Student: The target is a four helix bundle protein from a Chloroflexota bacterium: MSDYRNLKVWYQTLDFVARVYEITSEFPAREQYGLTSQIRRAATSIALNIAEGATSGYNSEYARFLRIAIRSANEVSAGFEIAKRLKFCSSEDAQSQINAADHIAAMLQALIKSLGKVSENQELYDATSFPQEHLEIIDE

The starting binder is this nanobody: EVKLVESGGGLVQPGGSLRLSCAASGSNSRMSFMGWYRQTPGKQRDLVADIHYEGVTRYGDSVKGRFTISRDNTKNTVYLQMNSLKPEDTAVYYCYGTNFDLKKYWGQGTQVTVSS

This is the structural model for those sequences.
């Protein structure tokens, strides 16, 4: 069973989730159970699906959970596009989180590829978003 | 804008040591991961080492046991102690960092040459 705490993407996802909580604290209080809650749920889902996939015991199940994490990252990105339009936070903060979500998704795509076996549809996640640093394992 | 400034490169004999440092400055320059990649002509940049703000480290396979990465978060600076240097360690070493918005930054590079 692989230890997801050895993955760089794990720590970057935790950093991302913390930053999402900081930025969404700027949203209007009326959004506490609206967009704020929806974005935060999507962000935490990224981390939880990485952990669940890593402990599943099979690379195909690992890849399945990682694809769920990618969809959650896309959900965060879309949520910040909405927040930007509604001016719930600065355009700079919203754009930084859109870019960070895309980076997390790219790292997760690279991790799926490193599992050696991918579904036919895995190549739809765009091999060109596969920078060298995204294929990395943490030493302790 | 974030700026990464490397220092400590140079010429050293095989078996020798060097210590690289890299300081980040500018707005939003607090770094999640900091470290080094290296590049020889005609090849892609390879991970040498990096370190997370909370201390988790990664090393390239060819440098494990010889290089040690550390950081001083109060100075926003990362250090690479390179021991037992070999001619194959000759490369341009680029400081690399990501801030907490996961934005990537690269330094200009410093030459390390291991030669008798």
């Amino acid at each position: 069973m692989s230890d997801y705490r050895n993955l760089k993407v794990w720590y970057q996802t935790l950093d991302f989730v913390a930053r999402v909580y900081e930025i969404t604290s700027e949203f209007p209080a009326r959004e506490q159970y609206g967009l704020t809650s929806q974005i935060r749920r999507a962000a935490t889902s990224i981390a939880l699906n990485i952990a669940e996939g890593a402990t599943s015991g099979y690379n195909s199940e690992y890849a399945r959970f990682l694809r769920i994490a990618i969809r959650s990252a896309n959900e965060v990105s879309a949520g910040f596009e909405i927040a930007k339009r509604l001016k719930f936070c600065s355009s700079e903060d919203a754009q930084s989180q859109i870019n960070a979500a895309d980076h997390i998704a790219a790292m997760l795509q690279a991790l799926i590829k490193s599992l050696g076996k991918v579904s036919e549809n895995q190549e739809l996640y765009d091999a060109t978003s596969f920078p060298q640093e995204h294929l990395e394992i943490i030493d302790e | 804008e974030v700026k990464l400034v490397e220092s400590g490169g140079g010429l050293v004999q095989p078996g020798g040591s060097l210590r690289l440092s890299c300081a980040a400055s500018g707005s939003n320059s607090r770094m999640s991961f900091m470290g080094w990649y290296r590049q020889t002509p005609g090849k892609q940049r390879d991970l040498v080492a990096d370190i997370h703000y909370e201390g988790v480290t990664r090393y390239g396979d060819s440098v494990k046991g010889r290089f040690t990465i550390s950081r001083d978060n109060t100075k926003n600076t990362v250090y690479l102690q390179m021991n037992s240097l070999k001619p194959e360690d000759t490369a341009v070493y680029y400081c690399y960092g990501t801030n907490f918005d996961l934005k990537k930054y690269w330094g200009q590079g410093t030459q390390v040459t291991v030669s008798s």

Tutor: Every structure and binding outcome here comes from a prediction, not a measurement.

Student: Numbering the nanobody straight along its chain, would the replacements R58E and Y96K make it hold the target more firmly?

Tutor: No, far less firmly, by prediction. Binder Arg58 has a salt bridge to target Glu136, while binder Tyr96 only grazes target Lys8. After the replacements, no reliable pose emerges. Glutamate at 58 might repel Glu136, and lysine at 96 might repel Lys8. The starting design remains the running best.

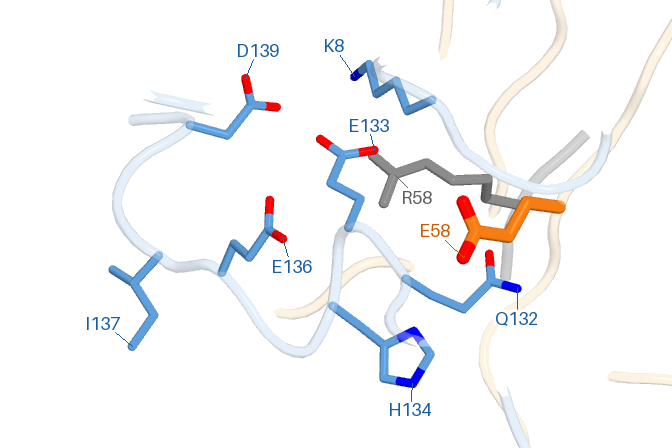
R58E near target Lys8 and Glu136, with the old side chain gray, the new one orange and target residues blue. In every panel, a dashed line is a polar contact in that particular model; some don't hold up in repeat predictions, and the text doesn't count them.

Student: Would you keep or drop a design with V56P and T98E?

Tutor: Keep it; predicted binding improves, making it the running best. Binder Thr98 hardly reaches target Gln12, whereas the longer, acidic Glu98 rests against it, hydrogen-bonds to it and forms a salt bridge with target Lys8. Binder Pro56 keeps valine's contact with target Tyr11 but loses Ile138. The pose also shifts, and either replacement could be responsible for the gain.

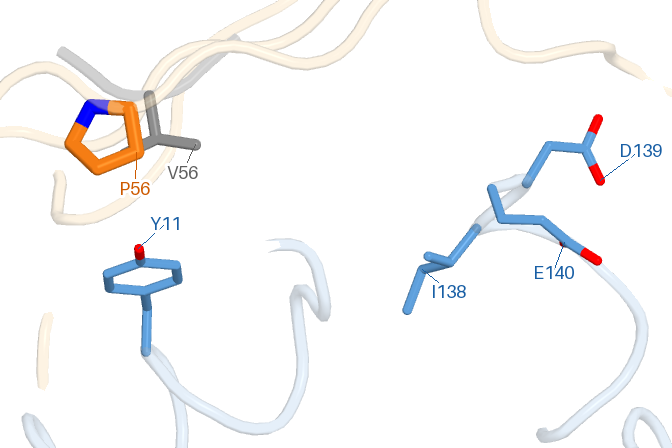
V56P beside target Tyr11 and Ile138.

Student: Does adding D50E and K104E impair binding?

Tutor: No, modelled binding improves, and both join the running best. Binder Asp50 only brushes target Lys8, but Glu50, one carbon longer, makes a salt bridge with it. Binder position 104 scarcely meets target His103 before or after. Elsewhere, binder Thr57 gains a backbone hydrogen bond to target Asp139, while binder Tyr96 loses its bond to Lys8. The extra reach plausibly helps, though it isn't tested alone.

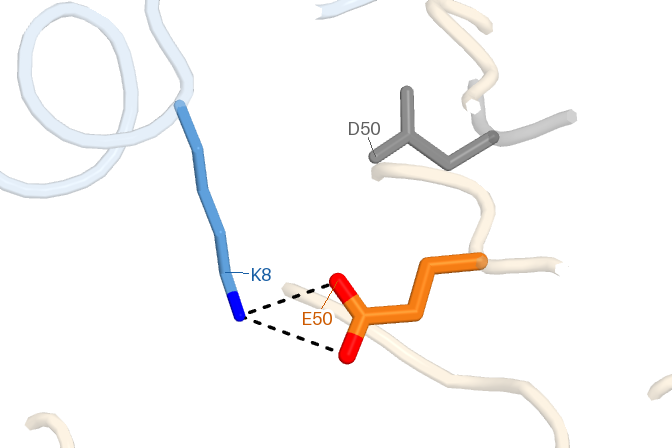
D50E beside target Lys8.

Student: Is E50D with P56G a gain or a loss, in your view?

Tutor: Seemingly a large loss in predicted binding. Binder Asp50 still pairs with target Lys8 here, but sits near the like charge of target Glu136. Binder Gly56 loses proline's contact with target Tyr11, and glycine's flexibility may also loosen the CDR2 loop.

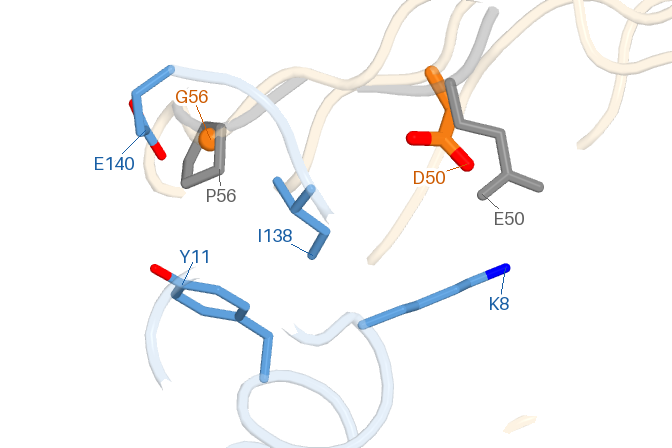
P56G and E50D with target Lys8, Tyr11 and Ile138.

Student: With F33Y and E98D, would the running best hold on more firmly?

Tutor: No, less firmly in the prediction. In CDR1, binder Phe33 lies against target Lys8, Tyr11 and Ile138; tyrosine there meets Lys8 and Gln12 instead. Binder Asp98 loses glutamate's bonds to Lys8 and Gln12, and binder Arg58 loses its salt bridge to target Glu136. Both the altered packing and the missing polar bonds may matter.

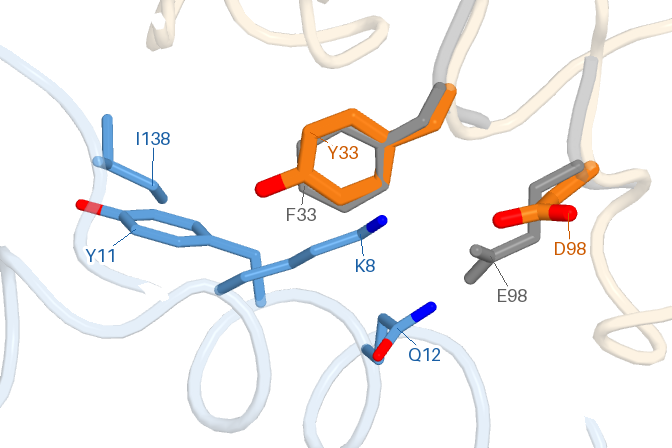
F33Y and E98D among target Lys8, Tyr11, Gln12 and Ile138.

Student: Would you keep or drop F33W with E98S?

Tutor: Drop it; computed binding suffers. Binder Trp33 retains target Lys8 and Tyr11 but loses Ile138, and the binder's short Ser98 only skims target Gln12. Binder Arg58 again parts from target Glu136. A bulkier ring may disturb the fit against that target loop, but its effect can't be separated from serine's.

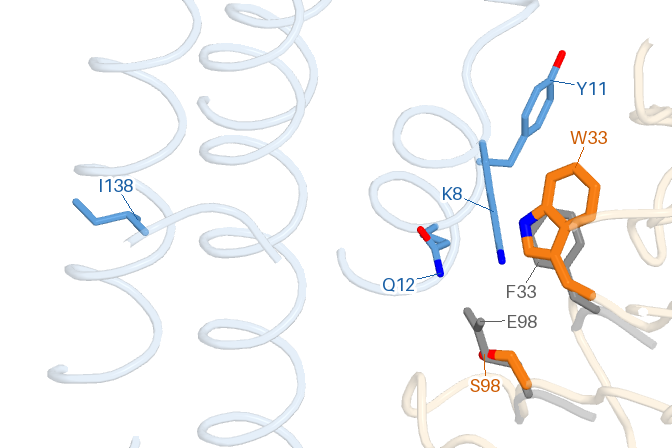
F33W and E98S among target Lys8, Tyr11, Gln12 and Ile138.

Student: Do Y59F and L102E impair binding?

Tutor: Yes, predicted binding is severely impaired, with no trustworthy pose. Binder Leu102, in CDR3, nestles against target Gln12, Ala100, His103 and Ile104, a partly hydrophobic patch where burying a charge is probably costly. Binder Tyr59 contacts target Asp139, but hydrogen-bonds through its backbone, which phenylalanine could in principle still do.

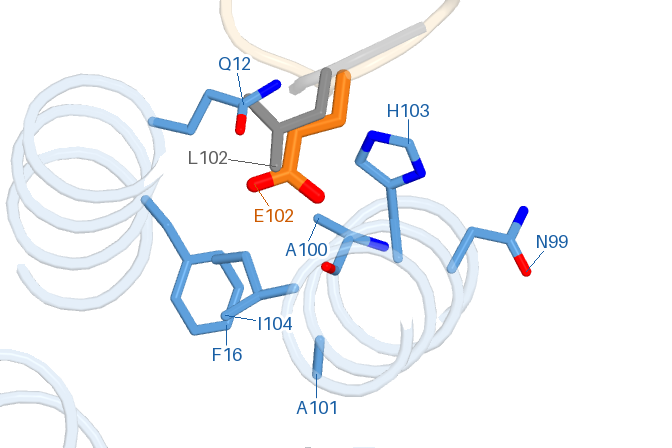
L102E, laid onto the earlier design's pose, near target Gln12, Ala100, His103 and Ile104.

Student: Is F33L with D101A a gain or a loss?

Tutor: A large predicted loss, and the binder has no dependable placement. Binder Asp101 forms a salt bridge with target Arg19 and a hydrogen bond with target Gln97, which alanine's side chain cannot do. Leucine at binder 33 removes the aromatic ring beside target Tyr11. Either could explain the result.

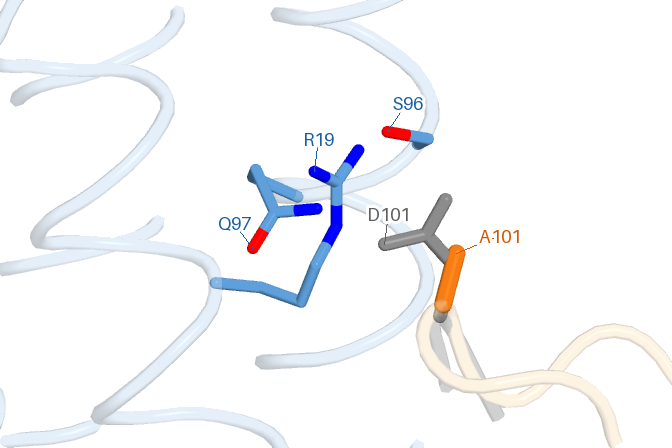
D101A, laid onto the earlier design's pose, near target Arg19, Ser96 and Gln97.

Student: Would T57N and F100E give a firmer hold?

Tutor: No, a much weaker one is expected, and the pose becomes uncertain. Binder Phe100 rests on target Asp15 and Arg19, so glutamate would exchange a broad ring for a negative charge that Asp15 may repel. Binder Thr57 pairs backbone to backbone with target Asp139 and Glu140, an arrangement asparagine might support less well.

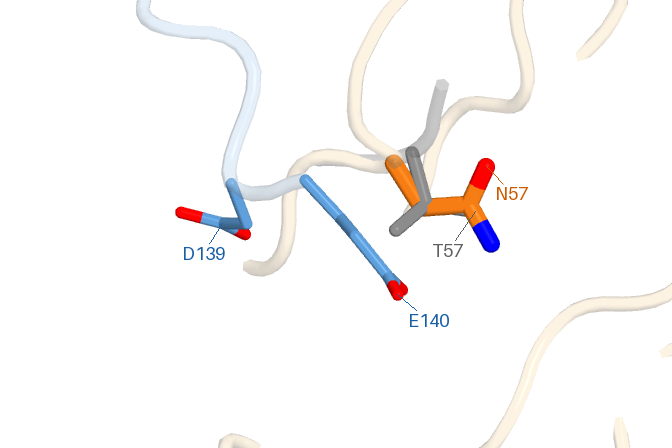
T57N, laid onto the earlier design's pose, beside target Asp139 and Glu140.

Student: Would you keep or drop R58K with L102A?

Tutor: Drop it; modelled binding suffers badly, leaving no credible pose. Binder Arg58 lies along target Glu136, Ile137 and Ile138, and lysine keeps its charge but not its flat guanidinium group. Alanine at binder 102 probably leaves the patch around target His103 and Ile104 unfilled.

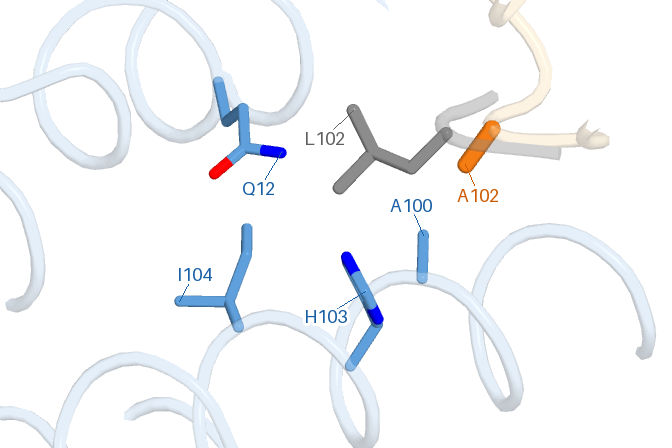
L102A, laid onto the earlier design's pose, near target Gln12, Ala100, His103 and Ile104.

Student: Do P56D and E98Q impair binding?

Tutor: Yes, the prediction is weaker binding. Binder Asp56 still touches target Tyr11. Binder Gln98 hydrogen-bonds to target Gln12 and His103 but has no salt bridge to Lys8. The pose moves, and binder Tyr59 and Lys64 lose their bonds to target Asp139, perhaps because an added acid at 56 is unwelcome near the target's acidic tail.

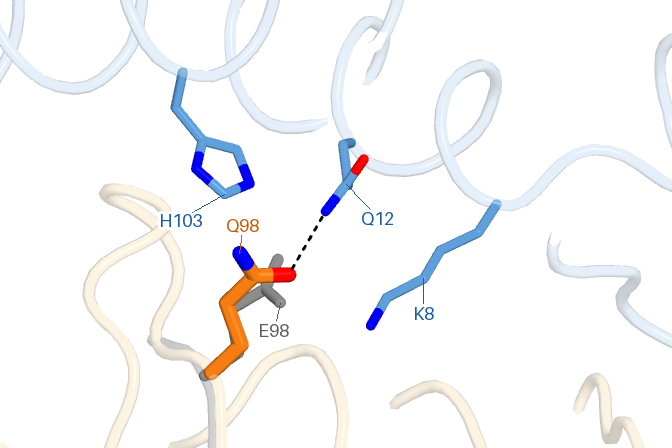
E98Q with target Lys8, Gln12 and His103.

Student: Do you see E98N with D101N as a gain or a loss?

Tutor: Seemingly neither; the prediction is a wash, so the running best stands. Binder Asn98 keeps a hydrogen bond to target Gln12, and binder Asn101 hydrogen-bonds to target Arg19 and Gln97. Binder Ser32 gains a bond to target Asp15. The salt bridges at both replaced positions are gone, suggesting that well-placed neutral groups can serve here.

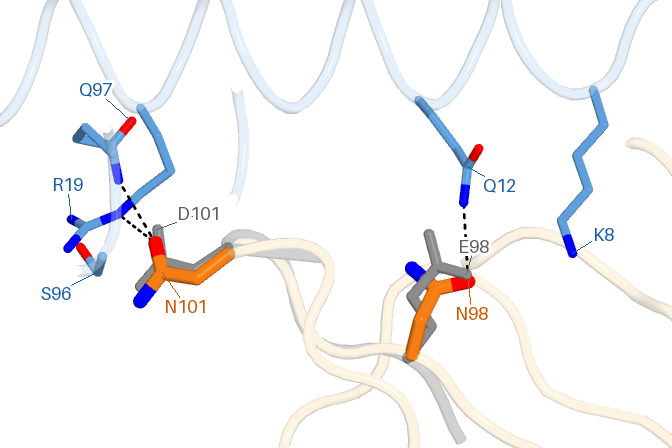
D101N and E98N with target Lys8, Gln12, Arg19 and Gln97.

Student: Would the binder hold more firmly with R58Y and Y59F?

Tutor: No, far less firmly, as modelled. Binder Arg58 and Tyr59 grip the target's tail at Glu136 and Asp139, but neither new residue finds a lasting contact. The pose shifts, and binder Thr57 and Lys64 also let go of Asp139. Losing arginine seems the likelier cause, though phenylalanine isn't cleared.

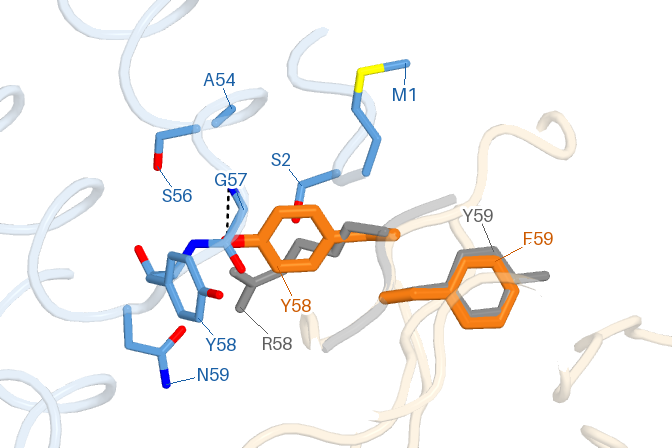
R58Y and Y59F, with the old binder laid onto the new pose, near target Ser56, Gly57, Tyr58 and Asn59.

Student: Would you keep or drop P56K with D101H?

Tutor: Drop it; predicted binding falls sharply. Binder Lys56 still meets target Tyr11. Binder His101 hydrogen-bonds to target Arg19 and Ser96, giving up the salt bridge and the bond to Gln97. Asparagine there also lacks the salt bridge without evident cost, so the contacts don't fully explain so large a fall.

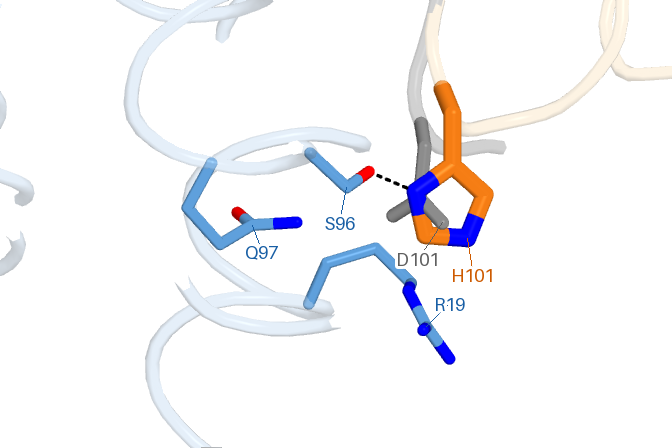
D101H beside target Arg19, Ser96 and Gln97.

Student: Do Y53R and F100W impair binding?

Tutor: No, they improve computed binding, and this design becomes the running best. Binder Tyr53 has no stable partner, whereas Arg53 forms a salt bridge with target Asp15. Binder Trp100 keeps phenylalanine's contacts with target Asp15 and Arg19 and extends to Ala18. Binder Arg30 also pairs with target Glu22, although near the like charge of Arg19. Charge pairing and the broader ring may both contribute.

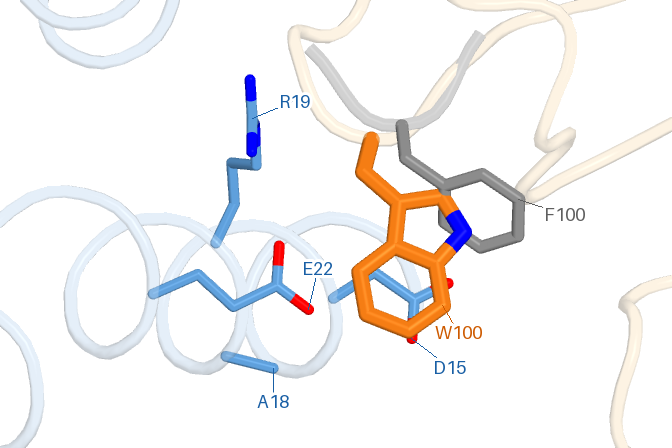
F100W against target Asp15, Ala18, Arg19 and Glu22.

Student: Is F33W with L102F a gain or a loss?

Tutor: Seemingly a large loss, going by the prediction. Binder Trp33 lacks phenylalanine's contacts with target Gln12 and Ile138, and binder Arg30 separates from target Glu22. Binder Phe102 covers leucine's patch and touches target Ala100 as well, so lost contact there is no explanation. The larger rings may simply fit less well.

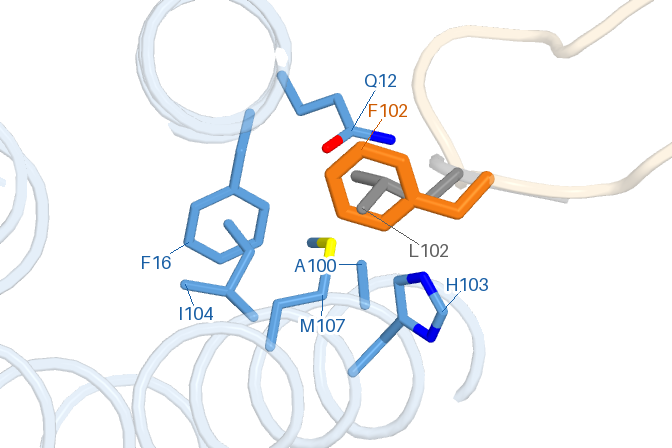
L102F among target Gln12, Ala100, His103 and Ile104.

Student: Which design is best overall?

Tutor: The one carrying D50E, Y53R, V56P, T98E, F100W and K104E, which is predicted to bind far better than the start, in a confidently modelled complex: EVKLVESGGGLVQPGGSLRLSCAASGSNSRMSFMGWYRQTPGKQRDLVAEIHREGPTRYGDSVKGRFTISRDNTKNTVYLQMNSLKPEDTAVYYCYGENWDLKEYWGQGTQVTVSS

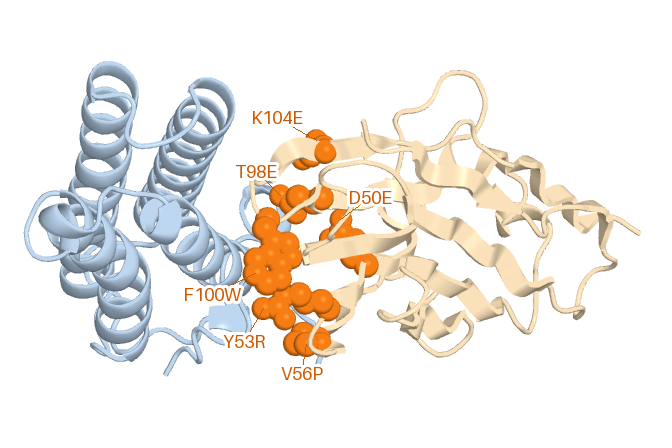
The final complex, with the target pale blue, the binder pale orange and side chains that differ from the start as orange spheres.

Student: What does this target want from a binder?

Tutor: The replacements come in pairs, so single-position preferences are inferences. Along the target's helices, the predictions favor Glu50 on the binder reaching target Lys8, and Arg53 pairing with target Asp15, which binder Ser32 and His52 also hydrogen-bond. Binder positions 98 and 101 suit polar side chains that bond to target Gln12, Arg19 and Gln97: glutamate and aspartate respectively, or asparagine at both.

For packing, they favor binder Phe33 and Pro56 against target Tyr11, a broad aromatic such as binder Trp100 over target Asp15, Ala18 and Arg19, and binder Leu102 against target His103 and Ile104. At the target's acidic tail, they favor binder Arg58 and Lys64 for charge pairing, with backbone bonds from binder Thr57 and Tyr59.

They disfavor designs that replace the binder's Phe33, Pro56, Arg58 or Leu102, even with similar residues, or that put an acid at 100, or alanine or histidine at 101.